The target is the ABC-type transport auxiliary lipoprotein component domain-containing protein from Verrucomicrobiota.

Target sequence: MNRLPASRAASLLAVALTAAGCASYQLGPVNPAIPAGQAVEVGLFQNATPLPGLAESVNASIRRELQRDGTFALATADDGDVLLTGSIDTYRRSPVSFQPRDILTVRDFEVELITRVRAAEKATGQVLLDRELTGRTTVRLGGDLASAERQALPLLANDLAKQAVALLAEGGW

Starting nanobody, numbered sequentially along the chain: EVQLVESGGGVVQPGGSLRLSCVASRIDFSESYFAWYRQTPGNQRDWLATITSRGKTLYADSVKGRFTVSRDNAKNTVYLQMNSLRPEDTALYYCRDLTQLYWGQGTLVTVSS

The two are predicted to dock like this:
């Protein structure tokens, strides 16, 4: 009666599958990036879009998200260990729903903000992060496009900030 | 796009001095961070020094006390003052913008008798 060998074989296979899954999904950085507690300085985010105010909104949102996340200290002057910067390259708008009985009138649209996010270690010049991120949100067109876009910008900036800080904290770069 | 142009390289005797310049364009210079690197054949680029937007400086141990990084915001120029040069300082020297991660083309420094 070979109950022990078959039971151990099944258990080893189950453990291997779960370990492989967990390791794959929780894989740390290929190159460990930033120890927890390091100070991050938020630098220039260059705005290459025609929309004003994006650089300020993105910068403010990243600062708030760094403080809320808590993995890193937010540097307030030149005393940061890591310089976080980027370029805001593209703003895109796409319809996603229409008014009932008027298929030519947009009700909701998705907005996207395509942003290159960069991080460099100041004391070695090592590039820690250089990734393209896309912030997304959906906006109801209630009256005029300009009002809808003004409401969308903080939401886009917040979504980008959450992605950027999560990527920095995960070290999966 | 950002452009960085290094100059001031040349041949110098051991113990001599050189001053390298890096002129930057199409960048918000006063808000940007810059670094100097050097590269010998067959090796990766070695970091030497960083200067922040407010003028704080950081140095690699290999050059601390001999090299000084500085900036002139009115001229959009970063400098590397190199003193007490040694034959092992012979390399291609690069300026880099740490804000948008652009490289210059490099300027050659040769230290020989």

All structures and outcomes here are computed, and none has been measured in the laboratory.

Round 1 makes the edit Q100->E in the binder's CDR3, which is predicted to impair binding. The glutamine hydrogen-bonds to the target's R118 and to the backbone of G86, whereas the variant cannot be placed reliably. Glutamate might seem a good partner for arginine, but it lacks the amide hydrogens that can donate to a backbone carbonyl, which may explain the loss. The starting design remains the parent sequence, the best so far and the basis for further edits.

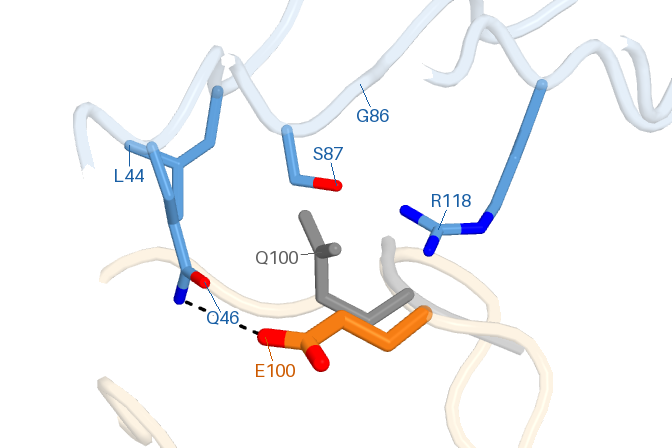
Q100->E near the target's G86 and R118, with the old side chain gray, the new one orange and target residues blue. Here and below, any dashes link polar atoms that lie close in one sampled model; the discussion ignores those that don't recur across predictions.

In round 2, L101->A, also in CDR3, scores far below the parent sequence. Leucine lies against the target's R118 and V127, and with alanine no dependable complex emerges. A methyl group is probably too short to cover that surface, so L101 stays.

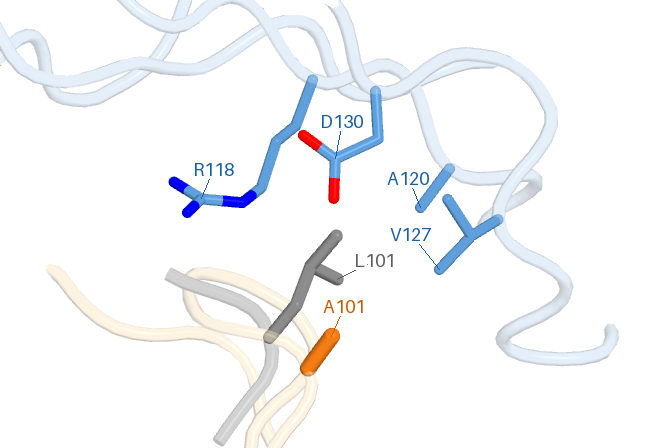
L101->A beside the target's R118 and V127.

Round 3 tries D28->I in CDR1, and the calculation favors it. Aspartate only grazes the target's loop residue L44, while isoleucine rests against it, as the binder's E31 now does too. Meeting a leucine with a nonpolar side chain instead of a charge is the likely benefit. I28 enters the parent sequence.

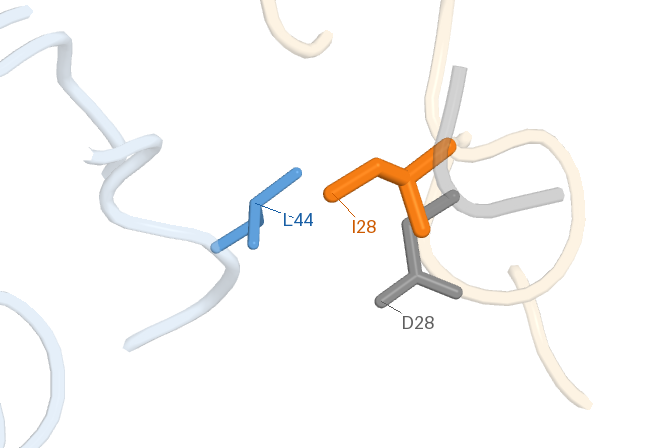
D28->I next to the target's L44.

Round 4's edit, Y33->R in CDR1, is expected to reduce affinity sharply. Tyrosine hydrogen-bonds to the target's E41 and D78 and nestles against E41, L83 and K122. The arginine variant has no trustworthy binding mode, despite the acids nearby. The site seems to need a ring with a polar tip more than a positive charge, and Y33 is retained.

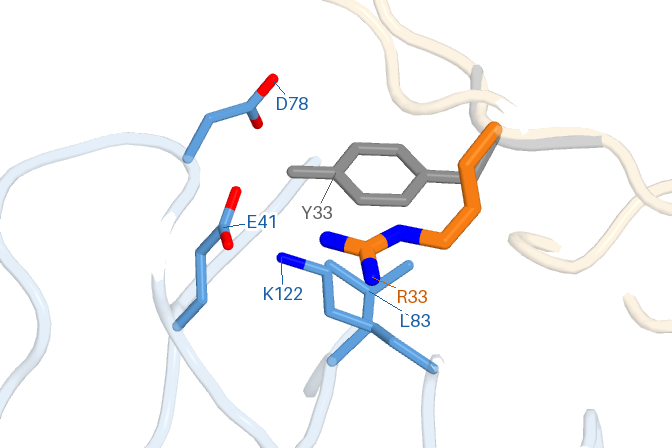
Y33->R laid onto the earlier design's pose, among the target's E41, D78, L83 and K122.

In round 5, T99->S in CDR3 scores about level with the parent sequence. Serine gives up threonine's packing against the target's L44 and T85 but keeps the backbone hydrogen bond to T85. This suggests that the main chain matters more here than the methyl group. The edit is not adopted.

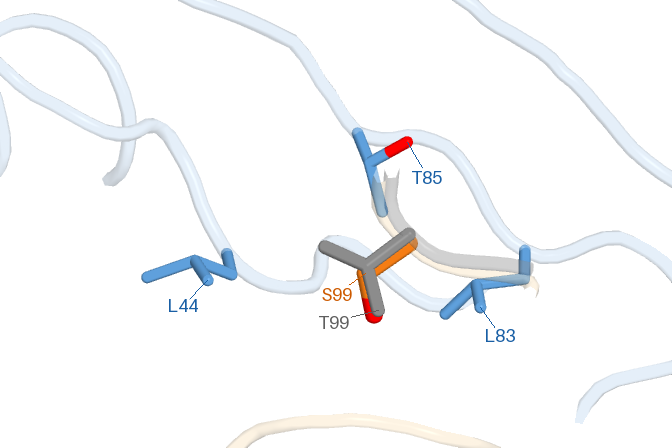
T99->S beside the target's L44 and T85.

Round 6 combines T50->E and S53->K in CDR2 with Q100->K and L101->D in CDR3, and the set is strongly disfavored by the calculation. In the parent sequence, T50 hydrogen-bonds to the backbone of the target's K122, S53 has no stable partner, and Q100 and L101 flank the target's R118. The variant finds no convincing position. Losing Q100 and L101 is a plausible cause, given rounds 1 and 2, but no edit can be singled out, and all are dropped.

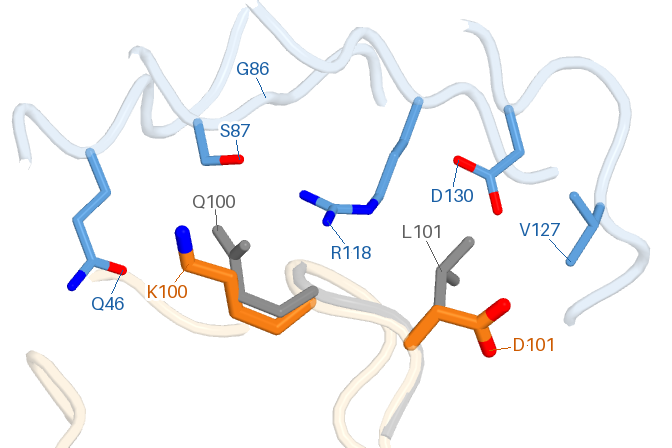
L101->D and Q100->K laid onto the earlier design's pose, near the target's G86, R118 and V127.

Round 7 brings Y33->W, T50->Q, T52->Q and T99->N, together predicted to impair binding severely. The original residues hydrogen-bond to the target's E41, D78, T85 and K122, while the variant's placement is uncertain. Every replacement is larger, so crowding may contribute, although the individual effects are unknown. The parent sequence stands.

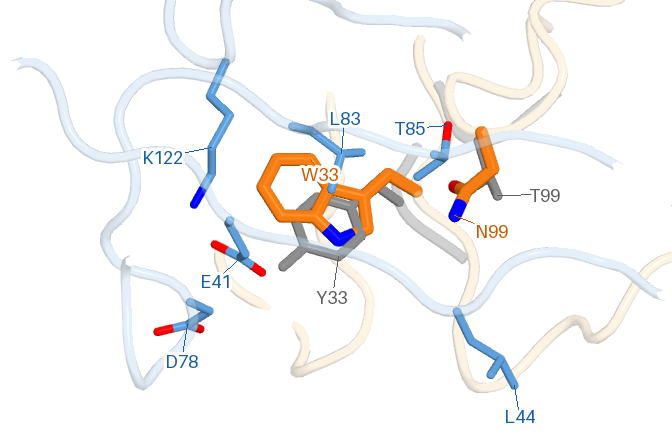
Y33->W and T99->N with the target's E41, D78, T85 and K122.

With T52->N, G55->N, L58->E and T99->W, round 8 scores far below the parent sequence. In CDR2, T52 hydrogen-bonds to the target's D78, G55 brushes it and L58 leans on the target's K122. The variant yields no reliable complex. Tryptophan could obstruct the close backbone approach to the target's T85, but the other edits may be just as responsible. None is kept.

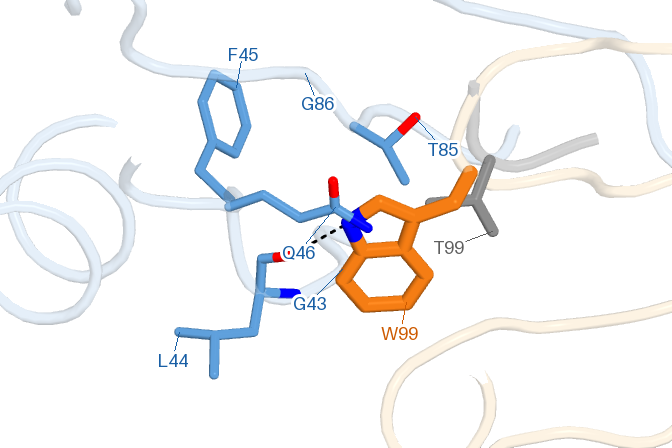
T99->W near the target's L44, T85 and G86.

Round 9 changes CDR2 with R54->N, and a large drop in affinity is expected. Arginine lies along the target's D78, which asparagine scarcely reaches. Both length and positive charge probably suit this acidic loop, even though no salt bridge is seen. R54 remains.

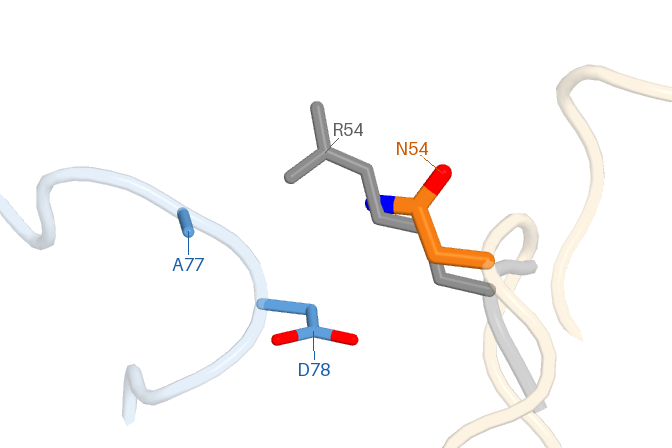
R54->N beside the target's A77 and D78.

The calculation disfavors round 10's edit, L58->D. Leucine rests on the target's K122, but aspartate makes no lasting contact. New packing of the binder's Y37 against the target's T124, and of L101 against A120, does not compensate. Lysine has a long hydrocarbon stem, which apparently makes a nonpolar neighbor more useful here than an opposite charge. The edit is discarded.

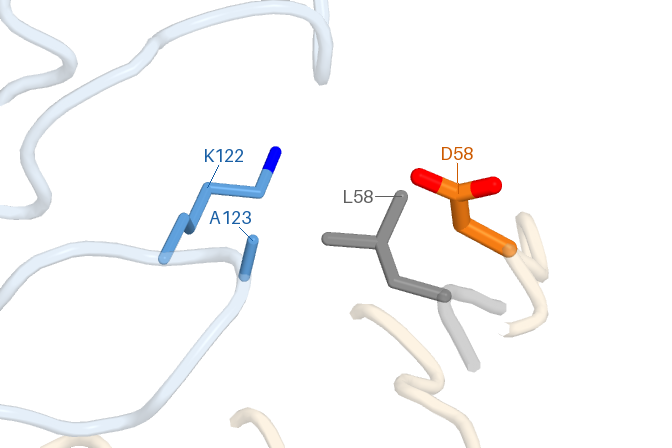
L58->D near the target's K122 and A123.

In round 11, L58->F is predicted to improve binding. Phenylalanine covers the target's A123 as well as K122, while the binder's W47 gains packing against G125 and its T50 against K122. A broad ring seems to fit this loop better than leucine does. F58 joins I28 in the parent sequence.

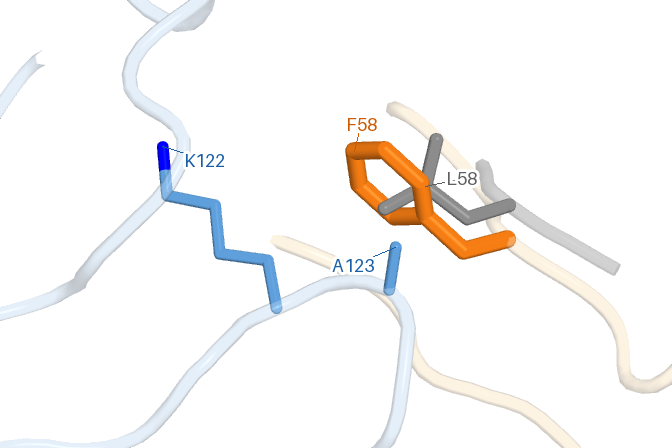
L58->F near the target's K122 and A123.

Round 12 applies T52->G, K56->R, F58->Y and T99->S, and the combination scores above the parent sequence. Glycine gives up threonine's hydrogen bond to the target's D78. However, where K56 only skimmed D78 and D79, R56 lies against D78, hydrogen-bonds to it through the backbone and forms a salt bridge with D79. The binder's S53 also gains a backbone hydrogen bond to D78, and Y33 gains a hydrogen bond to the target's K122. Y58 preserves the ring contacts, and S99 keeps its backbone bond to the target's T85.

A closer fit of CDR2 around the acidic loop could explain the gain, but no single edit can be credited, and T99->S alone was neutral. All four are carried forward.

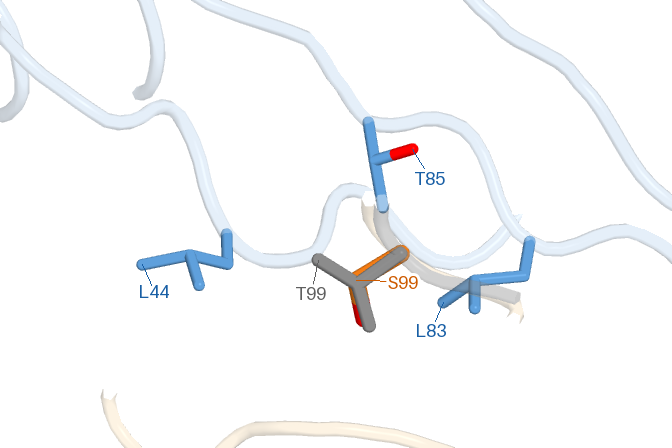
T99->S, one of the combined edits, with the target's L44, L83 and T85.

Round 13 tests Y33->K, which is heavily disfavored by the calculation. Tyrosine now hydrogen-bonds to the target's E41, D78 and K122 while still touching L83. With lysine, no credible arrangement is found. As with arginine, a flexible cation appears unable to replace the ring and its hydroxyl, so Y33 stays.

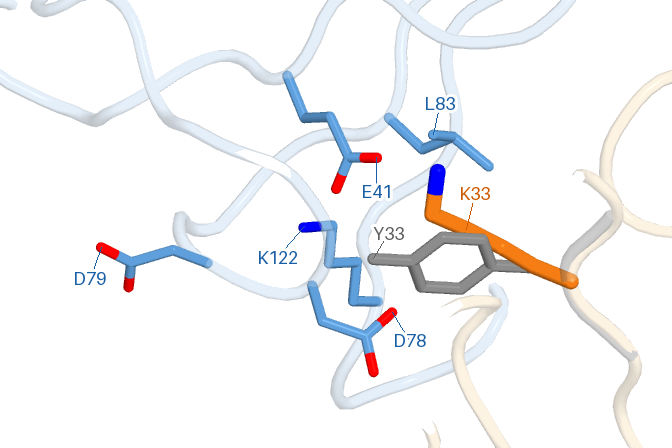
Y33->K laid onto the earlier design's pose, among the target's E41, D78, L83 and K122.

Round 14 introduces I27->P, G52->L, R54->Y and L101->I, which are expected to reduce affinity greatly. In the parent sequence, I27 has no regular target contact, G52 and R54 sit by the target's D78, and L101 spans the target's R118, V127 and D130. The variant cannot be positioned with confidence. Positions 54 and 101 have already proved sensitive, but the causes cannot be separated, and the set is rejected.

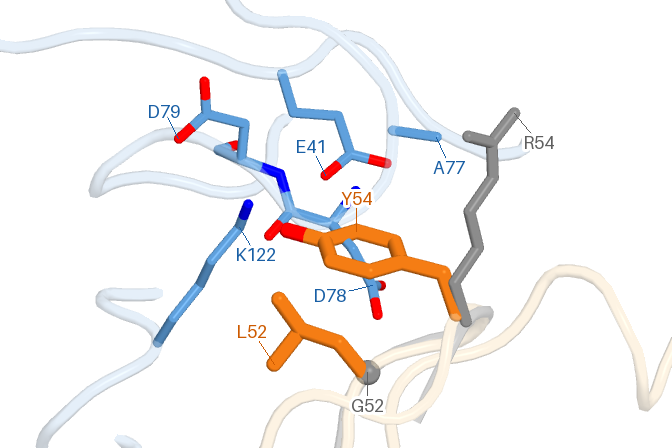
R54->Y and G52->L laid onto the earlier design's pose, near the target's E41, A77 and D78.

In round 15, G52->K scores below the parent sequence. Glycine hardly meets the target's D78, whereas lysine forms a salt bridge with the target's E41, and the binder shifts. Its Y33 loses E41 and its I28 loses L44, while Y33 picks up L44 and Y37 picks up the target's K122 and T124. The salt bridge seems to cost more in displaced contacts than it returns, so G52 is kept.

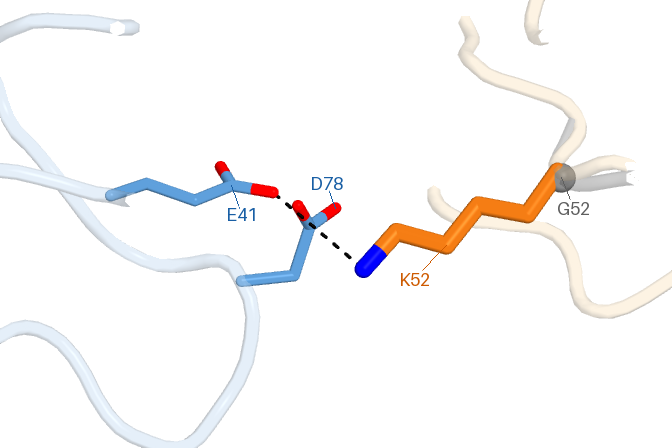
G52->K with the old binder laid onto the new pose, near the target's E41 and D78.

The best design is the one from round 12, which differs from the start by D28->I, T52->G, K56->R, L58->Y and T99->S. It scores far above the starting nanobody and has a confidently predicted interface.

Final sequence: EVQLVESGGGVVQPGGSLRLSCVASRIIFSESYFAWYRQTPGNQRDWLATIGSRGRTYYADSVKGRFTVSRDNAKNTVYLQMNSLRPEDTALYYCRDLSQLYWGQGTLVTVSS

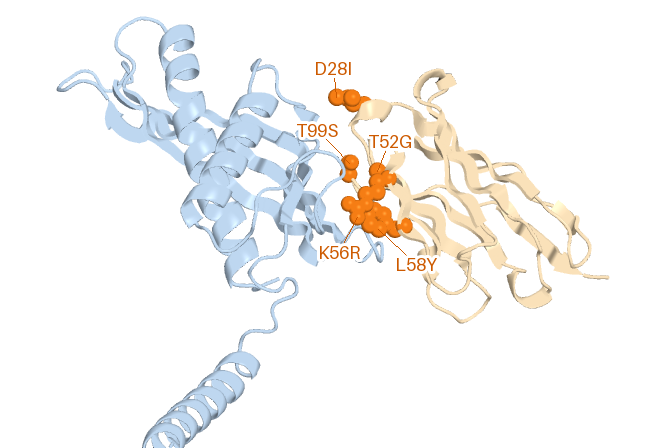
The whole final complex, with the target pale blue, the binder pale orange and side chains that differ from the start as orange spheres.

For this target, the predictions favor a tyrosine at binder position 33, reaching the target's E41, D78, L83 and K122. In CDR3 they favor a small residue at 99 that allows backbone bonding to T85, glutamine at 100 for G86 and R118, and leucine at 101 against R118 and V127. The target's L44 is best met by a nonpolar residue at 28, and its K122 and A123 by an aromatic ring at 58, with the binder's Y37, W47 and T50 holding the same loop. The acidic loop at D78 and D79 suits arginine at 54, while arginine at 56 and glycine at 52 are supported as parts of a combination.

The calculations argue against shortening the binder's R54 or L101, and against adding a charge simply because its opposite lies nearby. Arginine or lysine at 33, lysine at 52, aspartate at 58 and glutamate at 100 are all predicted to weaken binding.